Interviewer: An arginine sits between a valine and a proline in a loop of our target, an M15B/M15C peptidase (VanY/endolysin D,D-carboxypeptidase) from Gallaecimonas. The binder is a nanobody, numbered sequentially.

Target: MSDFSSDSWPDLVLTGRYVGHLRDLGGQRLAAATASAFETLQAAARKDGFALTIASSFRDFERQEQIFSGKWRGVRPVHDDAGRPLDLAAMSDEQKLLAILRFSALPGASRHHWGTDLDLYCARAQGSAPLGLTPQEYGPGGSQHDFALWLRDAAPGFDFFLPYDQDRGGVAVEPWHLSYAPQAVPLLKRLSVGKLADTLNYGQVTGREVIVPRLEELMARFITNVSEP

Starting nanobody: QVQLVESGGGLVQAGGSLRLSCAASGSISSIYSMGWYRQAPGKQRELVAVINREGRTLYADSVEGRSTISSDNAKNTVYLQLSSLKPEDTAVYYCNAEIIPPGSTGIDYEYWGQGTQVTVSS

Predicted starting complex, target first:
């Protein structure tokens, strides 16, 4: 299979269950063409004074399931749009699901599963403070704000786009998140409600009894509801 | 900086029990959860159990009903009690600690111990 054409990749790539197309890049894993494009973006960032650094890249199905299950069961925190912790014990299963999906993908539906998507920051601007990937860090007054502006302007020239560039009522705005359009766009078109339902059942995903009946709605709201490159 | 020290591993016969301990030190005020992972030769590291500051737990299916994770928050120590041990439980067991910054949308920071060997003989 070609590392440059995502059309020929197996369907298991869509859901984070295949790694044969990935290249290692300093402890991060990315599809080979995405990794090459990132390196050229990184060189451009350096020329403009930014230490472009990967906070996260490829995530397999099992890791996303651990994150999702942890949030569903209250082992991991879930926050509102203002960054305040939510009391999940006071919420219905539907309310919990929507609160989780605001910031976290269903297992099997994360764009990070494809190896085409990156969360990015400027290491020089962050210093020793732990990165939280928050709107406050990337917005006006935040340490990553100048980097976020640079990234938005520069990304299209390297075939990257920001799938969560504005609030469309699905996943919250993510100024840190880039996607490599030549490989990611065809993959999104191949993902379907049926494939995702099968994957959630395969993984015995916590909450699937609430999720599966609503997948058409959730797909439209959180998965396909992204910017166009 | 967080340092994690495991203890309690060793050799045990099938059907037996072990109690693993993991003590955290260093910059521990930010630890949100601690847990245990294991890795058998030639296999991927897998979750065993995790517990957070509030005492909420998550167990892997493979050990549910045969394991208990608990914490002593005053000592920043977590324990994993394993019972009804099987040869398939043979692995290096690693302690893990996670720091999740306030308001984080999806990033965490992980620290790992050096591991303790558990060997279950048939």
């Amino acid at each position: 299979m070609s590392d440059f054409s995502s059309d020929s990749w197996p369907d298991l790539v869509l859901t984070g269950r295949y790694v044969g197309h990935l290249r290692d890049l300093g402890g991060q894993r990315l599809a080979a063409a995405t990794a090459s494009a990132f390196e050229t973006l990184q060189a451009a960032a350096r020329k403009d004074g930014f230490a472009l650094t990967i906070a996260s890249s490829f995530r397999d199905f099992e890791r996303q399931e651990q994150i999702f299950s942890g949030k569903w069961r209250g082992v991991r925190p879930v926050h509102d749009d203002a960054g305040r912790p939510l009391d999940l014990a006071a919420m219905s299963d539907e309310q919990k699901l929507l609160a989780i999906l605001r910031f976290s993908a269903l297992p099997g539906a994360s764009r990070h599963h494809w190896g085409t998507d990156l969360d990015l920051y400027c290491a020089r601007a962050q210093g020793s403070a732990p990165l939280g990937l928050t709107p406050q860090e990337y917005g006006p007054g935040g340490s990553q704000h100048d980097f976020a502006l640079w990234l938005r302007d520069a990304a299209p020239g390297f075939d990257f786009f920001l799938p969560y560039d504005q609030d469309r009522g699905g996943v919250a705005v993510e100024p840190w998140h880039l996607s490599y359009a030549p490989q990611a766009v065809p993959l999104l078109k191949r993902l379907s409600v049926g494939k995702l339902a099968d994957t959630l059942n395969y993984g015995q995903v916590t909450g699937r009894e609430v999720i599966v009946p609503r997948l058409e709605e959730l797909m439209a709201r959180f998965i396909t509801n992204v910017s166009e490159p | 900086q967080v340092q994690l020290v495991e203890s309690g591993g060793g050799l045990v016969q099938a059907g037996g029990s072990l109690r693993l301990s993991c003590a955290a030190s260093g910059s521990i005020s930010s630890i949100y959860s601690m847990g245990w992972y294991r890795q058998a030769p030639g296999k991927q590291r897998e979750l065993v159990a995790v517990i957070n500051r509030e005492g909420r737990t998550l167990y892997a299916d493979s050990v549910e009903g045969r394991s208990t994770i608990s914490s002593d928050n005053a000592k920043n120590t977590v324990y994993l009690q394993l019972s009804s041990l099987k040869p398939e439980d043979t692995a290096v067991y690693y302690c893990n600690a996670e720091i999740i910054p306030p308001g984080s949308t999806g990033i965490d920071y992980e620290y790992w111990g050096q591991g303790t060997q558990v060997t279950v003989s048939s």

What meets that arginine?

Designer: Target Arg76, like Arg63, forms salt bridges with Glu98 and Asp108 in the binder's CDR3. All structures and outcomes here are computed, not measured. Each mutant is compared with the running best and carried forward only if superior.

Interviewer: What do Ser104Thr and Thr105Val do in CDR3?

Designer: The predicted effect is negative. Hydrogen bonds to the backbone of target Gly132 and Leu133 disappear, although Val105 rests against target Phe103 and Trp176. Branching at 104 or losing the hydroxyl at 105 may be responsible.

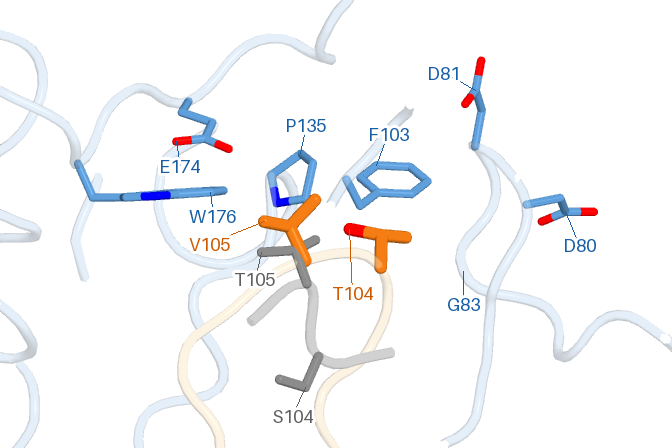
Ser104Thr and Thr105Val near target Phe103 and Trp176, with old side chains gray, new ones orange and target residues blue. Each close-up shows one of several predicted models, with close polar atoms joined by dashes; the text follows the consensus of the predictions, so the two can differ.

Interviewer: And Arg56Tyr in CDR2, with Glu110Ala in CDR3?

Designer: They are predicted to be tolerated, without gain. Tyr56 loses the arginine's packing against target Gly74 and Val75, and Ala110 gives up a salt bridge to target Arg63. Both seem dispensable, though binder Leu58 may compensate by reaching Val75.

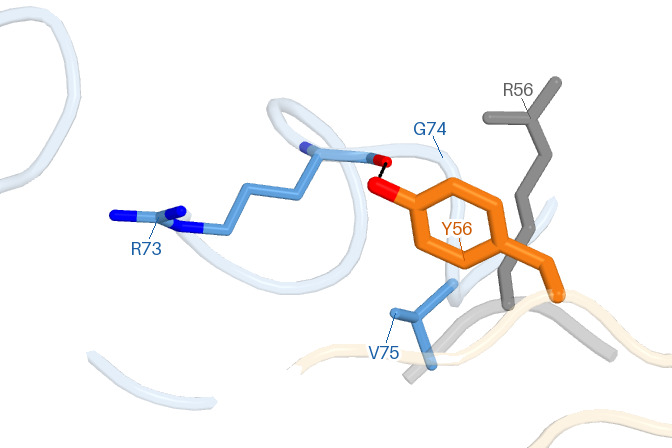
Arg56Tyr beside target Arg73, Gly74 and Val75.

Interviewer: Asn52Thr with Gly103His?

Designer: That mutant is far less likely to bind, by the model, and has no reliable placement. Asn52 in CDR2 had hydrogen-bonded to the backbone of target Gly74 and Val75. Threonine may be too short for that, or histidine may crowd the CDR3 turn.

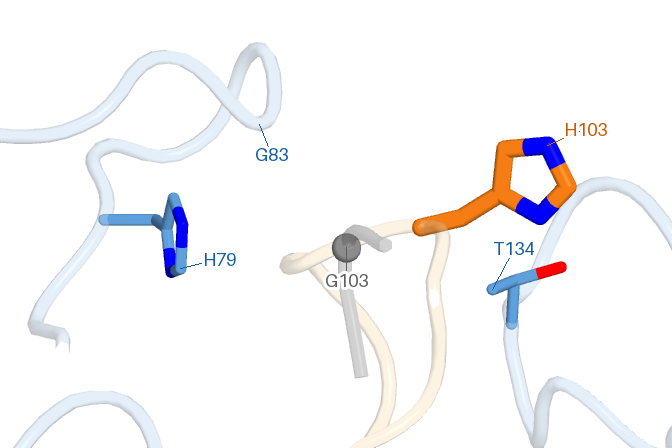
Gly103His with target His79, Gly83 and Thr134.

Interviewer: What about Thr57Ile and Gly106His?

Designer: The mutant is superior by the score and becomes the running best. Position 57 only grazes target Val75 either way. His106 adds a ring against target Phe103, Leu133, Glu174 and Trp176, hydrogen-bonding to Glu174 and the Phe103 backbone. Binder Thr105 trades its bonds to target Gly132 and Leu133 for one to Lys71. Filling that largely hydrophobic patch plausibly helps, but neither mutation is isolated.

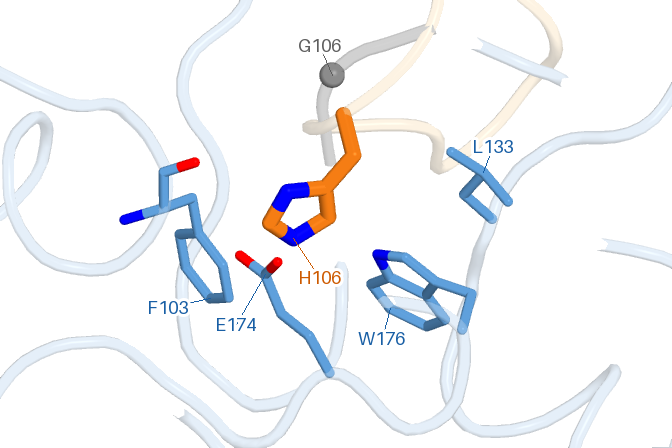
Gly106His among target Phe103, Leu133, Glu174 and Trp176.

Interviewer: How do Tyr32His in CDR1 and Asn52Ser fare?

Designer: They are predicted to be damaging. His32 keeps target Pro77 and gains a hydrogen bond to the Val75 backbone, but loses tyrosine's packing against Arg76. The shorter Ser52 drops asparagine's bond to Val75, so reach may matter there.

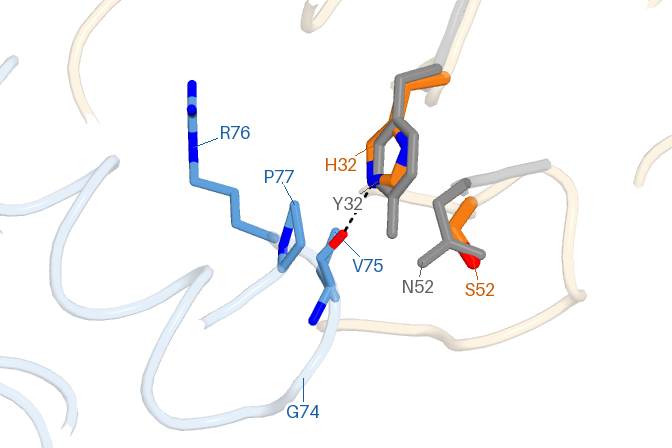
Tyr32His and Asn52Ser along target Gly74 to Pro77.

Interviewer: Tyr32Val with Arg56Gly?

Designer: The predicted effect is strongly negative, with no dependable pose. Tyr32 had covered target Arg76 and Pro77, and Arg56 had touched Gly74. Valine may cover too little, while glycine could loosen CDR2.

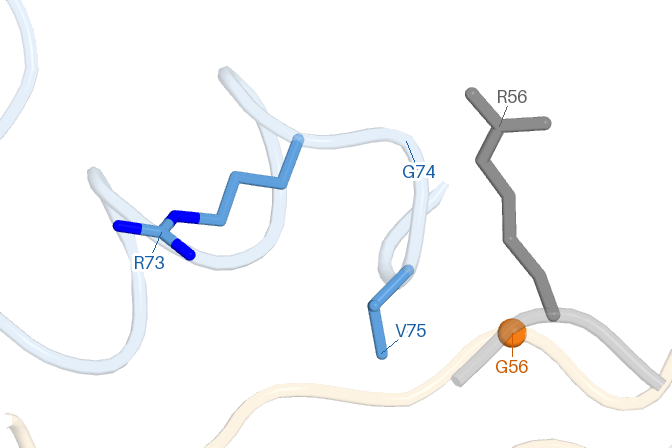
Arg56Gly near target Arg73, Gly74 and Val75.

Interviewer: And Ile57Val with Leu58Ser, both in CDR2?

Designer: The score is about level, so the running best stays. Position 57 remains peripheral, and Ser58 keeps leucine's contact with target Arg73 while losing Val75. This edge apparently accepts smaller side chains.

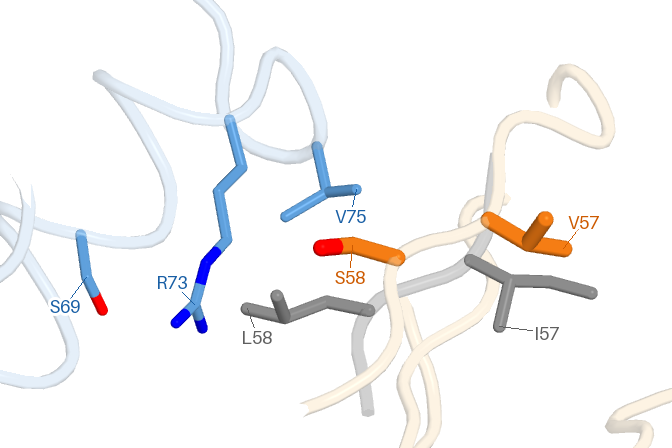
Ile57Val and Leu58Ser with target Arg73 and Val75.

Interviewer: What happens with Ile57Met and Pro101Thr?

Designer: The mutant is far inferior by the score. Neither new residue holds a lasting target contact. Ile57 had contributed little contact, whereas Pro101 lay against target Gly132, so I suspect CDR3 misses proline's rigidity.

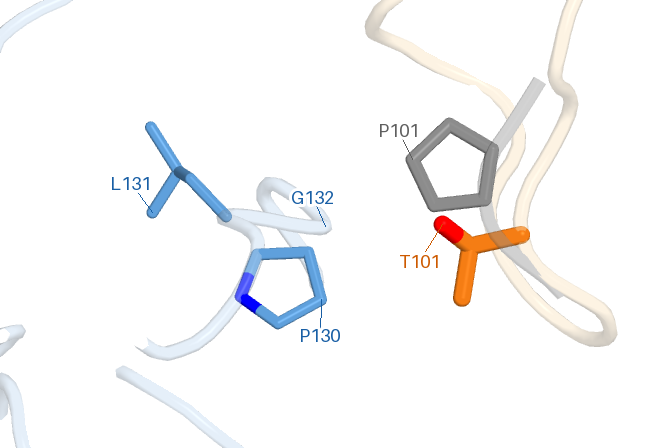
Pro101Thr beside target Pro130, Leu131 and Gly132.

Interviewer: Gly103Ser and Ile107Gly?

Designer: They are predicted to be severely damaging, and the placement becomes uncertain. Ile107 had nestled against target Leu131, Gly132 and Leu133, a nonpolar surface that glycine cannot cover. Serine could also strain the turn at binder position 103.

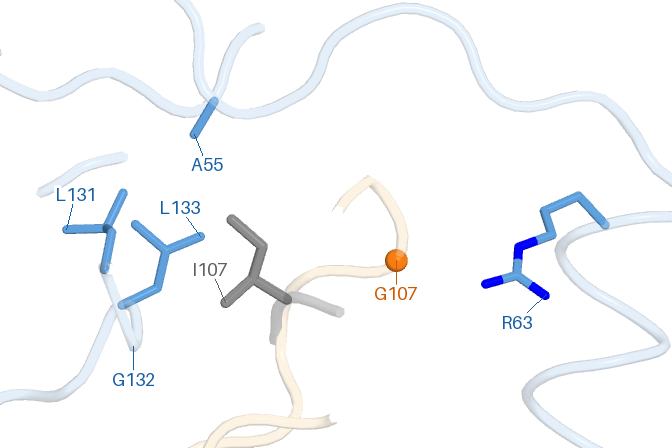
Ile107Gly laid onto the earlier pose, near target Leu131, Gly132 and Leu133.

Interviewer: What about Glu98Val and Asp108Asn?

Designer: By the model, binding is much less likely. Both acids had paired with target Arg63 and Arg76. Val98 loses contact and Asn108 only brushes the arginines. Asparagine keeps roughly aspartate's shape, which suggests charge matters, although the mutations come together.

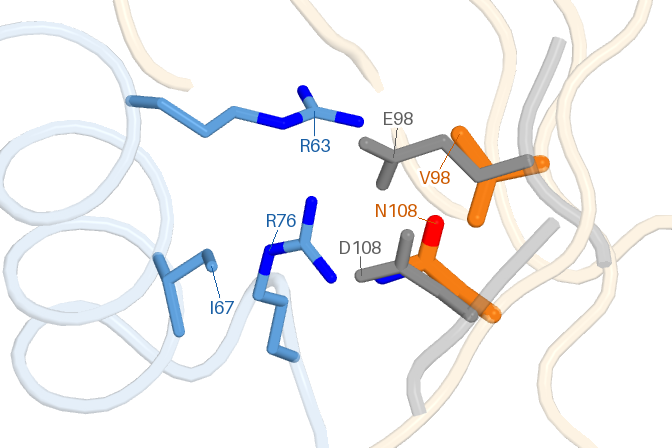
Glu98Val and Asp108Asn with target Arg63 and Arg76.

Interviewer: Pro101Ala with Gly103Ile?

Designer: The predicted effect is heavily negative. Ala101 still touches target Gly132, and Ile103 gains packing against target Gly83, Phe103 and Thr134. However, binder Ser104 stops packing against Gly132, and His106 loses Leu133 and its bond to Phe103. The added bulk or lost proline may distort the loop.

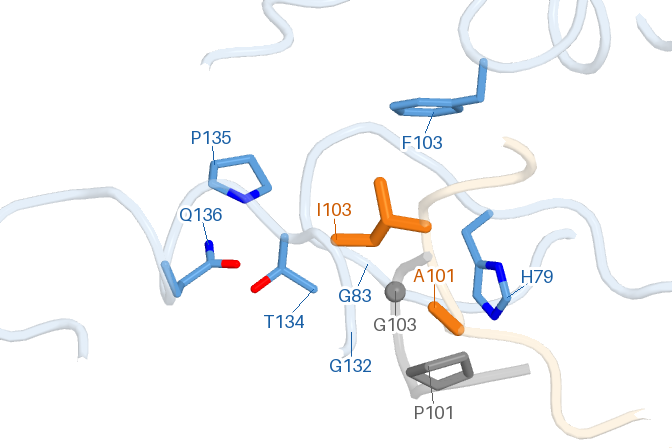
Pro101Ala and Gly103Ile near target Phe103, Gly132 and Thr134, with the old binder laid onto the new pose.

Interviewer: And His106Gly with Ile107Ser?

Designer: By the score, this is greatly inferior. Gly106 leaves the patch around target Trp176, and Ser107 keeps only Leu133 of isoleucine's partners. The start already had Gly106, so losing the hydrophobic side chain at 107 probably adds to the cost.

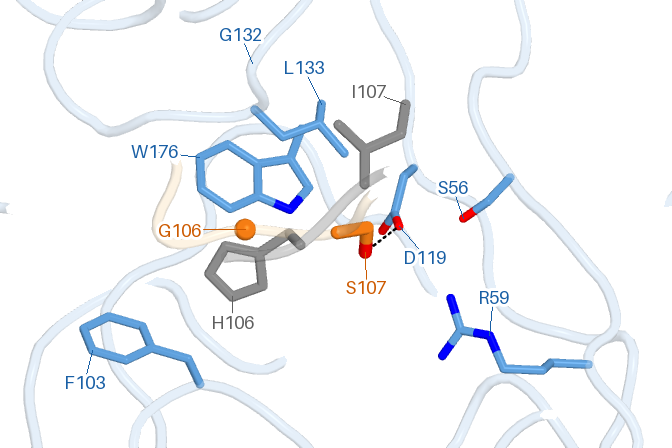
His106Gly and Ile107Ser near target Phe103, Gly132, Leu133 and Trp176.

Interviewer: How about Leu58Val and His106Ser?

Designer: The predicted effect is neutral, and neither is kept. Val58 retains target Arg73 and Val75, while Ser106 keeps only Leu133. Histidine's ring therefore seems nonessential. New contacts, including binder Ile100 with target Arg76 and Pro101 with target Leu131, may compensate.

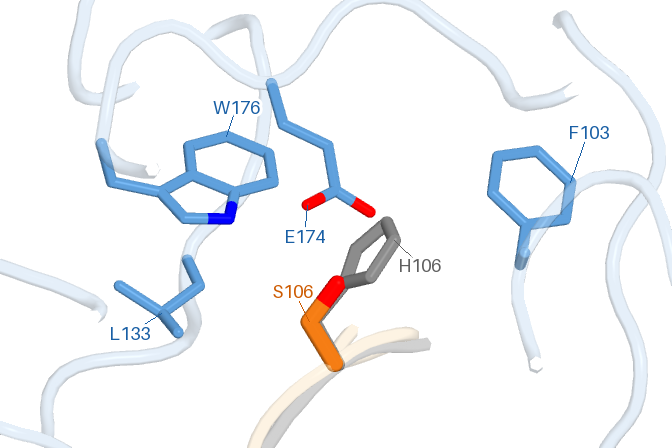
His106Ser with target Phe103, Leu133, Glu174 and Trp176.

Interviewer: Thr105Asp with His106Pro?

Designer: This mutant is much less likely to bind, by the model. Asp105 leaves target His79 and Phe103 for Lys71 and target Ser104. Pro106 abandons histidine's patch and makes a backbone hydrogen bond to target Arg59. A new charge and a constrained backbone may redirect the loop.

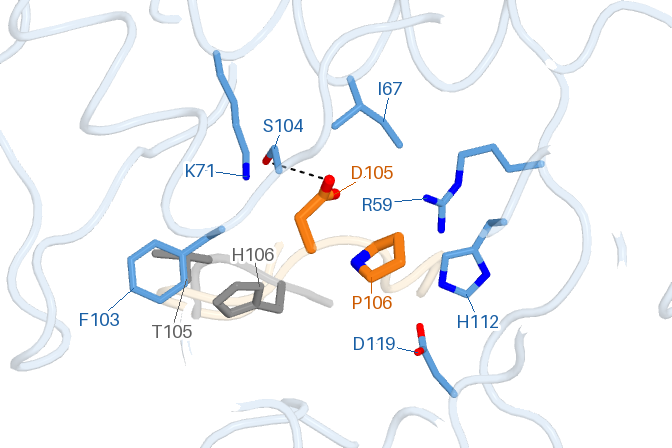
Thr105Asp and His106Pro near target Arg59, Lys71 and Ser104, with the old binder laid onto the new pose.

Interviewer: And Leu58Val with Thr105Ser?

Designer: They are predicted to be advantageous, and both join the running best. Val58 preserves leucine's contacts. Ser105 keeps target Lys71 and Phe103 and now hydrogen-bonds to target His79, as does the backbone of binder Ser104. Dropping threonine's methyl may ease the fit. Leu58Val brought no gain alongside His106Ser, which points toward Ser105 without proving it.

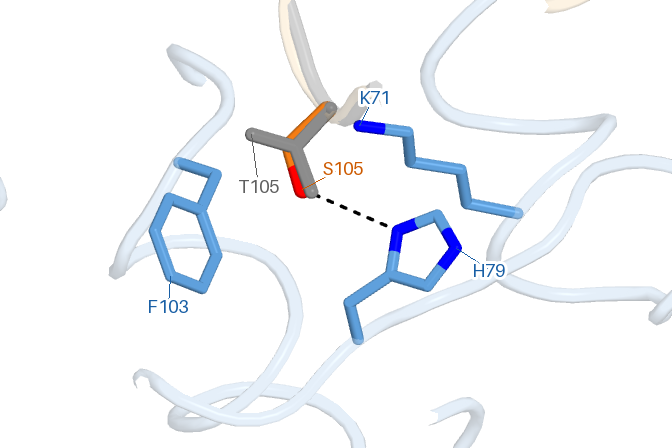
Thr105Ser with target Lys71, His79 and Phe103.

Interviewer: What do Tyr32Leu and Ser104Gly do?

Designer: The mutant is inferior by the score. Leu32 keeps target Pro77 and adds Arg76, but Gly104 loses serine's hydrogen bonds to target His79 and Gly132. Binder Ser105 shifts to Gly132, leaving target Lys71, His79 and Phe103. Serine at 104 may hold this stretch in register.

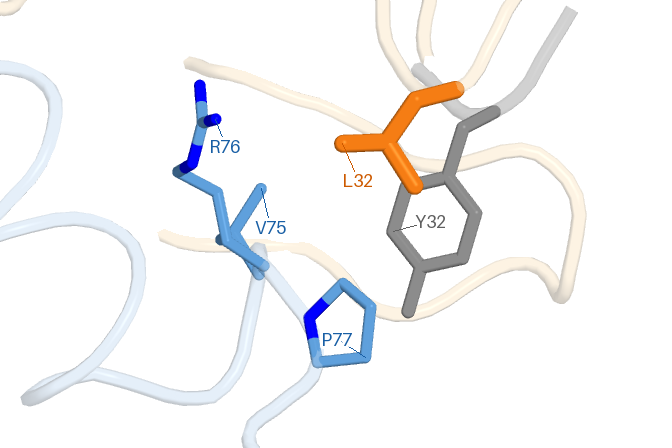
Tyr32Leu beside target Val75, Arg76 and Pro77.

Interviewer: Which design comes out best overall?

Designer: The one carrying Thr57Ile, Leu58Val, Thr105Ser and Gly106His. It is far superior to the start by the score, with moderate confidence in its modelled interface.

Final nanobody: QVQLVESGGGLVQAGGSLRLSCAASGSISSIYSMGWYRQAPGKQRELVAVINREGRIVYADSVEGRSTISSDNAKNTVYLQLSSLKPEDTAVYYCNAEIIPPGSSHIDYEYWGQGTQVTVSS

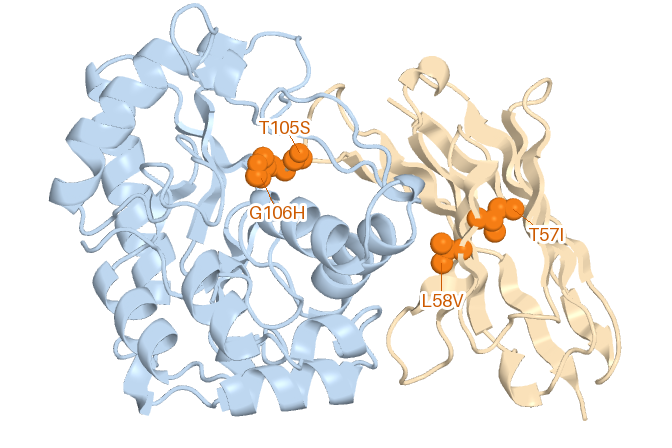
The final complex, with the target pale blue, the binder pale orange and side chains differing from the start as orange spheres.

Interviewer: So what does this target want from a binder?

Designer: With the caution that every mutation came paired, the predictions favor acids at binder positions 98 and 108, facing target Arg63 and Arg76, and hydrophobic Ile107 against target Leu131 to Leu133. They favor small hydroxyl side chains at 104 and 105 near target Gly132 and His79, with Tyr32 and Asn52 holding the target loop from Gly74 to Pro77. Position 106 suits histidine but also accepts serine, and 56, 58 and 110 allow some variety. They argue against neutralizing the central acids together, shrinking Ile107, or replacing Pro101 and Gly103, which probably shape CDR3.